The target is an Immunity protein 35 domain-containing protein from Mycolicibacterium.

Target sequence: MEAAEAISLAAEYVRSRGLNYPTDGLEADRFEAGWSVFAPVEIDANDPLAFLDMPLGRAIFLVGDSGRIEESSSSVPPQQARDAFTARERLAGAGENGELQ

Starting binder sequence: SPKVMRFIIRTLKDIIDNGAKGLEPDFAKRMLKKARRLLKRVEAAPYLSKYEERVILKGLKNLLKIIKAAN

All structures and outcomes here come from computer predictions, not measurements.

What happens when the binder has phenylalanine in place of Lys34, isoleucine in place of Tyr47, lysine in place of Glu52 and tyrosine in place of Asn62? Binding is predicted to diminish sharply. The mutant cannot be reliably placed on the target, so its contacts are unknown. Losing Lys34's salt bridge to target Asp53, Tyr47's packing along target Ser75 to Pro78, or Glu52's hydrogen bonds could each contribute. The starting sequence remains the working design.

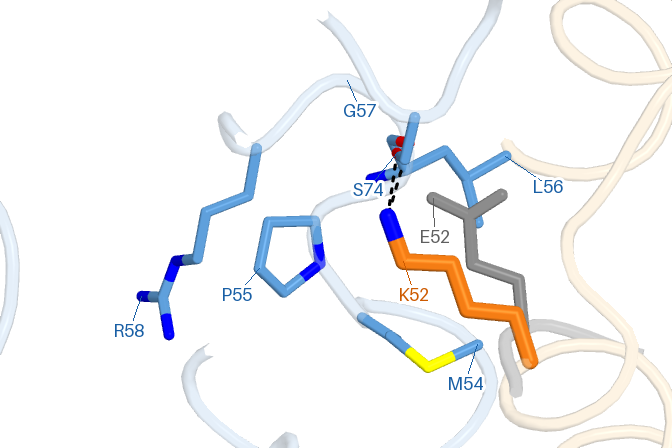
Lysine in place of Glu52 near target Gly57 and Ser74, with the old side chain gray, the new one orange and target residues blue. In every panel, a dashed line is a polar contact in that particular model; the text goes by what most predictions agree on, which may be fewer bonds.

How about lysine in place of Glu52 and methionine in place of Val55, both in the third helix? This is a poorer predicted binder. Glu52 packs against target Met54 and Leu56 and hydrogen-bonds to target Ser74 and the Gly57 backbone. Lysine reverses the charge, leaves Leu56 and trades the Gly57 bond for one to the target's Pro55 backbone. Methionine loses valine's contact with target Ile43.

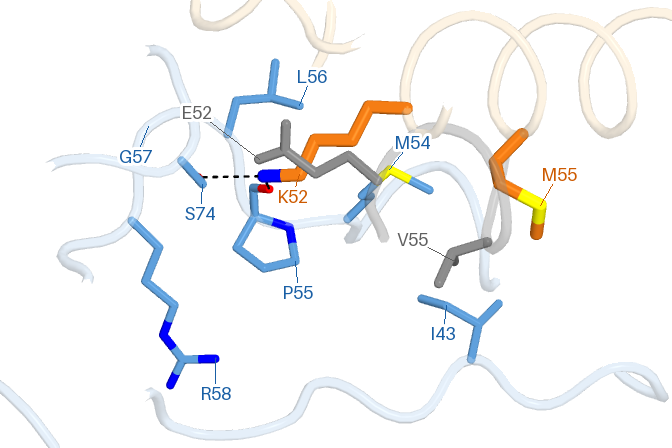
Lysine in place of Glu52 and methionine in place of Val55, with target Ile43, Met54, Gly57 and Ser74.

What does asparagine in place of Glu52 do alongside methionine in place of Leu60? The predicted effect is negative. Methionine still meets target Phe51, but the shorter, neutral asparagine makes neither of glutamate's hydrogen bonds, making it the likelier cause.

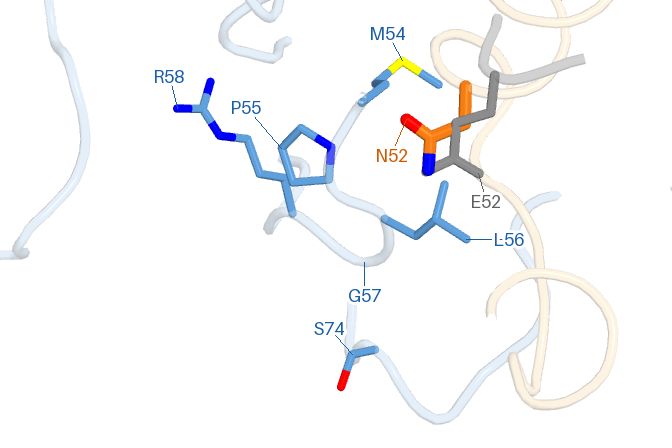
Asparagine in place of Glu52, with target Met54 to Arg58 and Ser74.

What follows from histidine in place of Pro46 and leucine in place of Tyr47, in the loop before the third helix? The pair is predicted to be damaging. Histidine loses proline's contact with target Ser75. Tyrosine lies along target Ser75, Val76, Pro77 and Pro78, whereas leucine reaches only Pro77. A flat ring probably suits this proline-rich surface better.

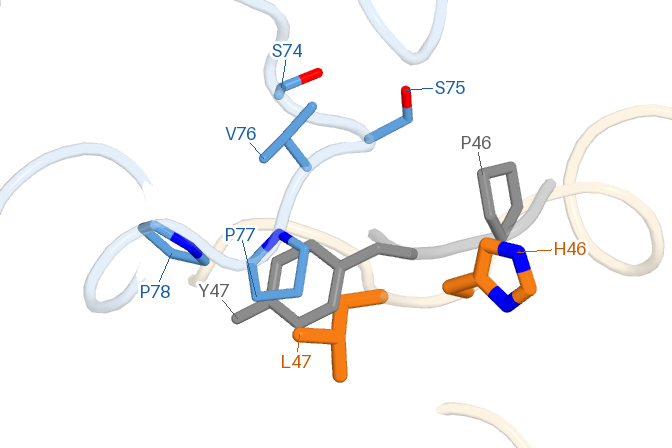
Leucine in place of Tyr47 and histidine in place of Pro46, with target Ser74 to Pro78.

How does a mutant fare with leucine in place of Phe27, valine in place of Ala35, serine in place of Glu52 and arginine in place of Leu60? It is a far poorer predicted binder, with no dependable bound structure. Phe27 normally covers target Pro48 and Leu49, and Leu60 meets target Phe51. Less cover, a charge in a greasy patch or the loss of Glu52's bonds may be responsible.

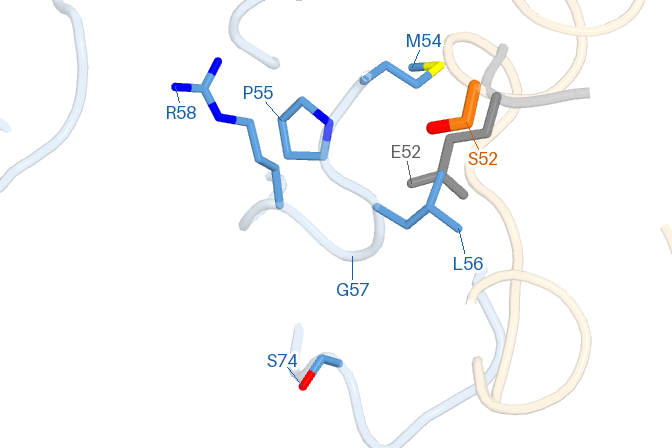
Serine in place of Glu52, with target Met54 to Arg58 and Ser74.

What about phenylalanine in place of Leu38 and glutamine in place of Ala45? Together they are predicted to boost binding, and this mutant becomes the working design. From the second helix, leucine reaches only target Leu52, while the larger ring also covers target Met54 and Leu56. In the loop, alanine only grazes that Leu56; glutamine packs against it and hydrogen-bonds to target Ser75.

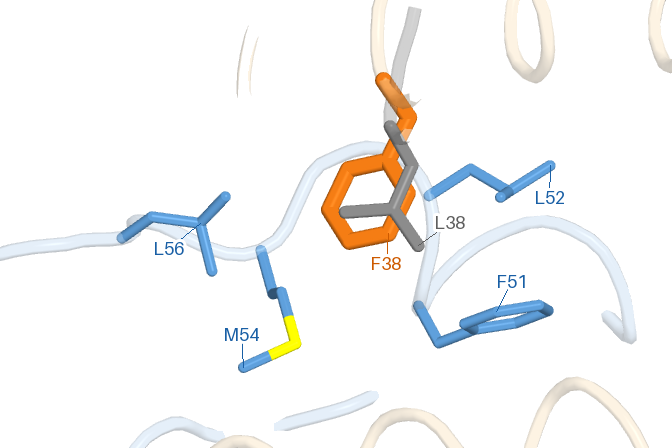
Phenylalanine in place of Leu38, with target Leu52, Met54 and Leu56.

What comes of isoleucine in place of Val4, lysine in place of Met5, aspartate in place of Tyr51 and glutamine in place of Leu64? The predicted effect is positive, and all four are carried forward. The contacts do not explain the gain. Binder positions 4, 5 and 64 make no lasting contact with the target, and aspartate keeps tyrosine's hydrogen bond to the target's Val41 backbone while losing its packing against target Pro40 and Val41.

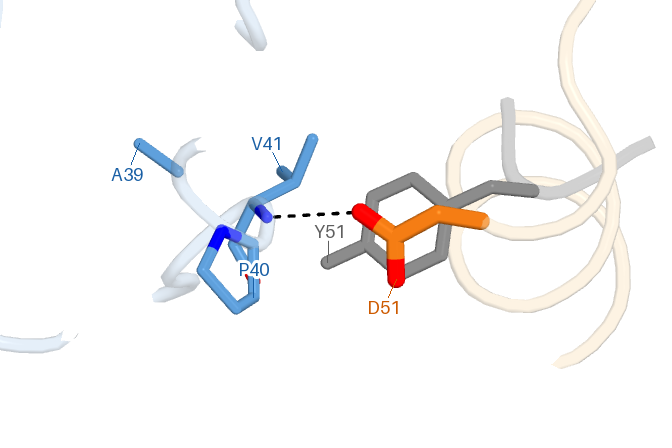
Aspartate in place of Tyr51, with target Ala39, Pro40 and Val41.

What happens with glutamate in place of Lys34, lysine in place of Pro46, histidine in place of Val55 and phenylalanine in place of Leu60? Predicted binding diminishes relative to the working design. Glutamate breaks the salt bridge to target Asp53 and may repel it. Lysine only brushes target Ser75. Both new rings keep their predecessors' partners, though histidine is rather polar for target Val41, Ile43 and Met54.

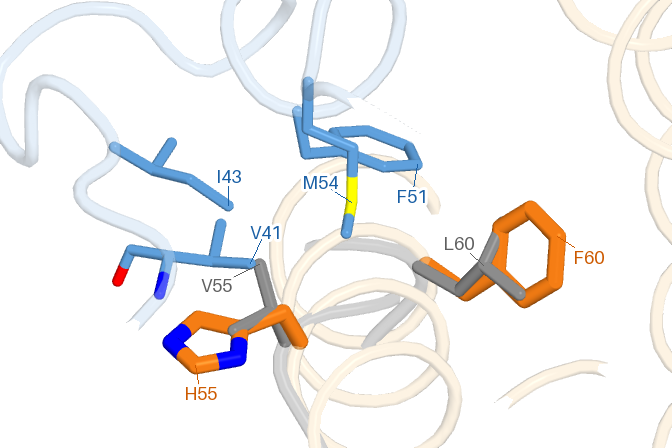
Histidine in place of Val55 and phenylalanine in place of Leu60, with target Val41, Ile43, Phe51 and Met54.

What does leucine in place of the binder's Phe38 do alone? The reversal is predicted to be damaging. Leucine keeps target Leu52 but loses target Met54 and Leu56. This single change isolates the benefit of phenylalanine, which probably comes from spanning all three hydrophobic side chains.

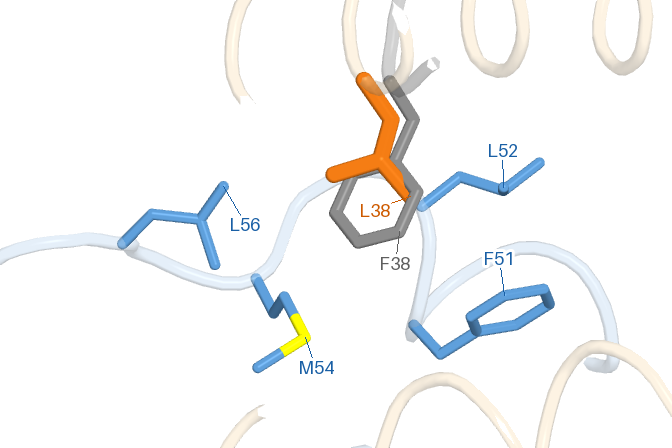
Leucine in place of the binder's Phe38, with target Leu52, Met54 and Leu56.

And asparagine in place of Asp51? It is predicted to be advantageous and joins the working design. Asparagine keeps the hydrogen bond to the target's Val41 backbone and adds packing against the target's Phe38 and Pro40. A neutral amide probably settles beside these nonpolar residues more easily than a charged carboxylate.

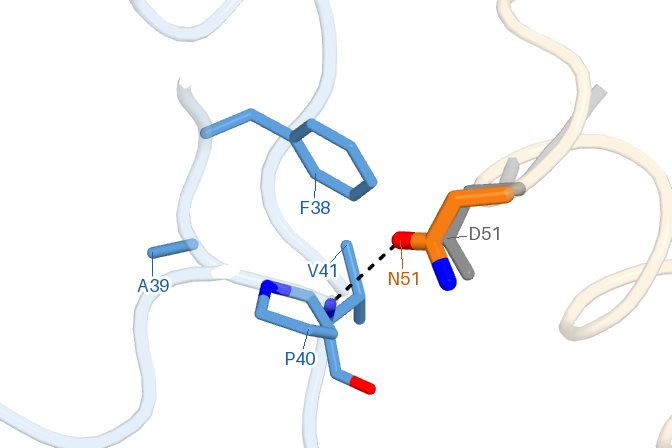
Asparagine in place of Asp51, with target Phe38 to Val41.

What is the effect of glutamine in place of Phe27, lysine in place of Arg30, isoleucine in place of Val42 and lysine in place of Leu48? The predicted effect is strongly negative. Glutamine gives up the ring's contacts with target Pro48 and Leu49, and Lys30, although still positive, lacks arginine's salt bridge to target Asp47. Added packing on target Leu56 by Lys48 apparently cannot compensate.

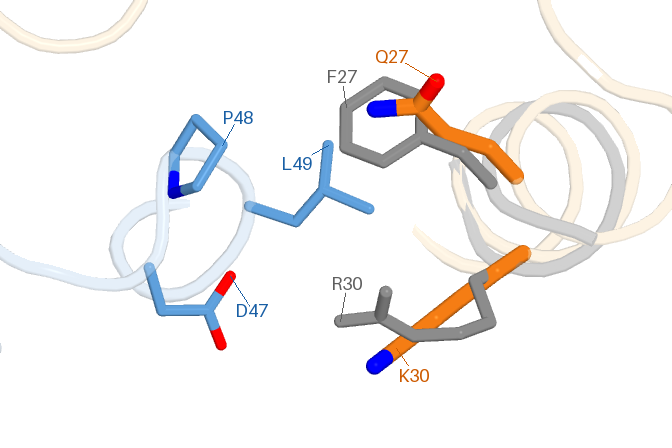
Lysine in place of Arg30 and glutamine in place of Phe27, with target Asp47, Pro48 and Leu49.

How about leucine in place of Met31, tryptophan in place of Val55, methionine in place of Gly59 and tryptophan in place of Leu60? These changes are predicted to diminish binding greatly. Leu31 still meets target Leu49, and Met59 packs against target Phe51, but Trp60 hardly reaches that ring. Trp55 loses target Val41, and binder Asn51 loses its backbone bond there. Three bulkier side chains may crowd the third helix out of position.

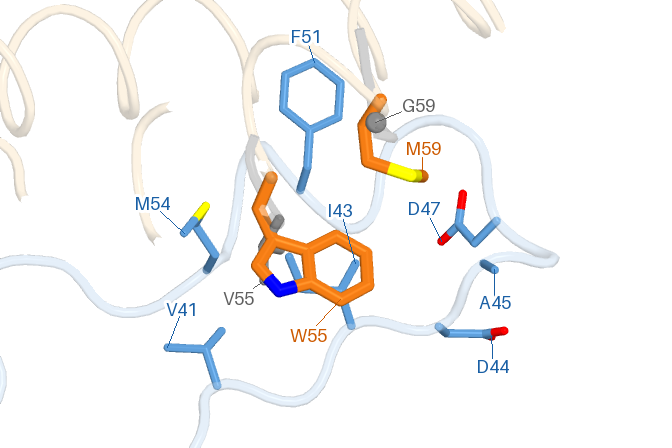
Tryptophan in place of Val55 and methionine in place of Gly59, with target Val41, Ile43, Phe51 and Met54.

What follows from leucine in place of Arg30, arginine in place of the binder's Phe38, histidine in place of Arg41 and valine in place of Leu60? A poorer predicted binder results. Leu30 cannot form the salt bridge to target Asp47, and His41 loses the hydrogen bond to the target's Met54 backbone. Arg38 keeps the ring's partners and adds backbone bonds, but placing its charge among hydrophobic residues may be costly. Val60 retains target Phe51.

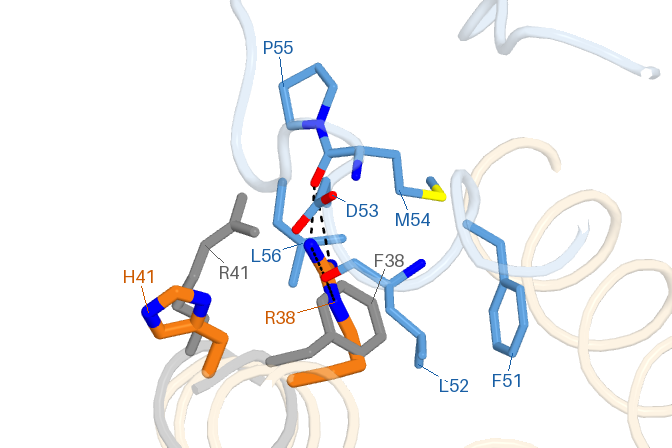
Arginine in place of the binder's Phe38 and histidine in place of Arg41, with target Phe51 to Leu56.

How does the binder respond to isoleucine in place of Leu12, methionine in place of Arg41, serine in place of Val42 and threonine in place of Ser49? Predicted binding falls steeply. Methionine packs against target Leu56 but cannot supply arginine's hydrogen bond to the target's Met54 backbone. The other three positions make only glancing contact at most, so the contacts leave the size of the drop unexplained.

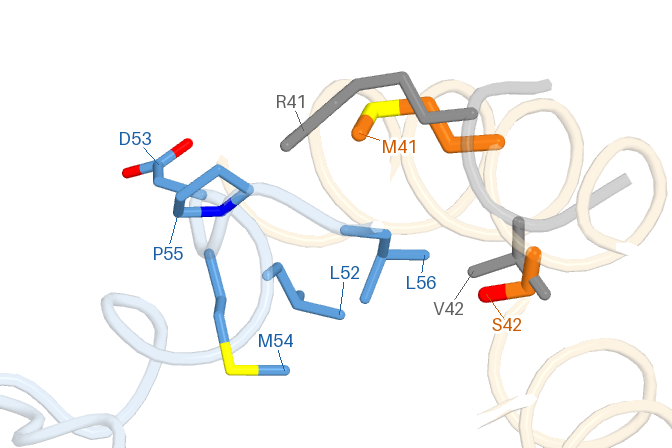
Methionine in place of Arg41 and serine in place of Val42, with target Leu52 to Leu56.

What about serine in place of Ala20, leucine in place of the binder's Phe38, alanine in place of Gln45 and glutamate in place of Asn51? The combination is predicted to be severely damaging. Leucine again reaches only target Leu52, and alanine loses target Leu56. Glutamate, longer and charged, forfeits asparagine's packing and its bond to the target's Val41 backbone. Binder position 20 stays out of contact.

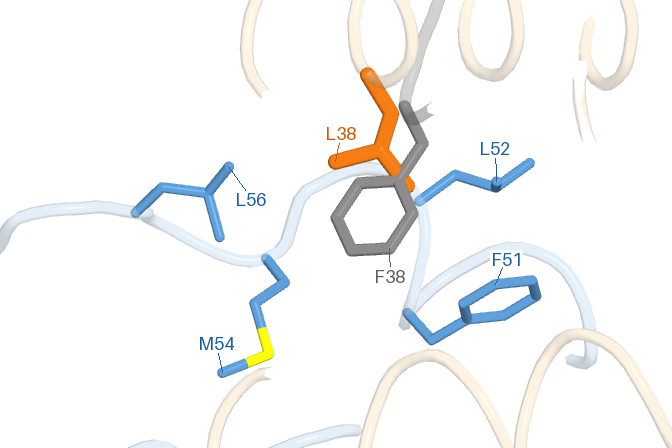
Leucine in place of the binder's Phe38, with target Phe51, Leu52, Met54 and Leu56.

What do tyrosine in place of the binder's Phe38 and isoleucine in place of Ser49 do? Their predicted effect is negative. Tyrosine hydrogen-bonds to the target's Met54 backbone instead of packing against that residue, while binder Arg41 loses its own bond there, perhaps displaced by the hydroxyl. Isoleucine gains packing on target Ser74 and Pro78, but the pair is not kept.

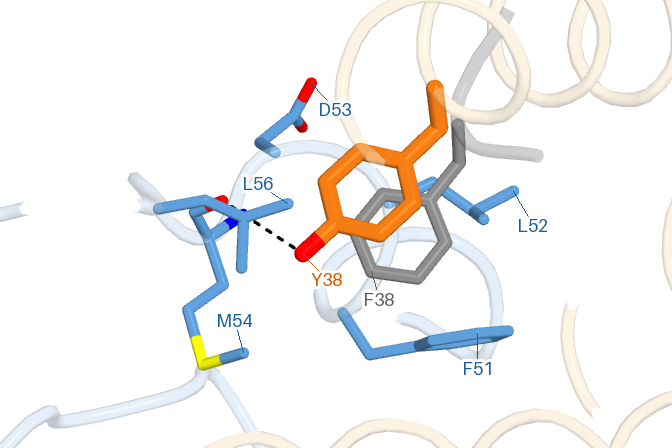
Tyrosine in place of the binder's Phe38, with target Phe51 to Met54 and Leu56.

The best design overall is the working design with Ile4, Lys5, Phe38, Gln45, Asn51 and Gln64. It is a far better predicted binder than the start, with a confidently modelled interface.

Final sequence: SPKIKRFIIRTLKDIIDNGAKGLEPDFAKRMLKKARRFLKRVEAQPYLSKNEERVILKGLKNLQKIIKAAN

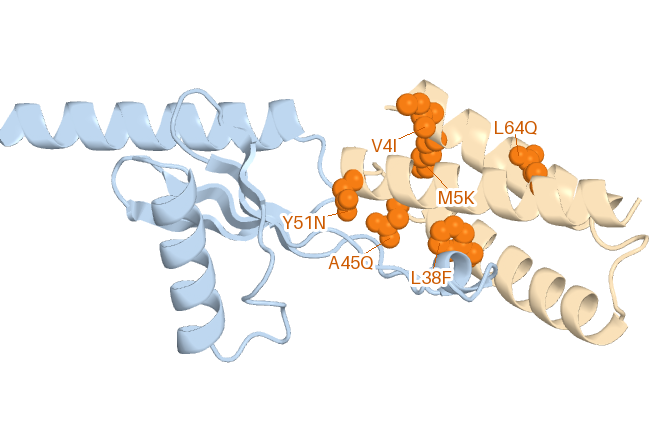
The final complex, with the target pale blue, the binder pale orange and side chains that differ from the start as orange spheres.

The predictions favor hydrophobic cover for the target's loop and short helix from Pro48 to Leu56. Binder Phe38 spans target Leu52, Met54 and Leu56, supported by Gln45. Binder Phe27, Met31, Leu60, Leu63 and Ile66 cover target Pro48, Leu49 and Phe51, the compact Val55 fits target Val41, Ile43 and Met54, and Tyr47's ring lies along target Ser75 to Pro78.

Around this packing, they favor binder Arg30 and Lys34 opposite target Asp47 and Asp53, with hydrogen bonds from Arg41, Glu52 and the neutral Asn51 to the target's backbone. Single changes support only the binder's Phe38 over leucine and Asn51 over aspartate. The combined changes suggest avoiding broken salt bridges, replacements for Glu52 or Arg41, smaller side chains at 27 and 47, polar groups at 38 and extra bulk along the third helix.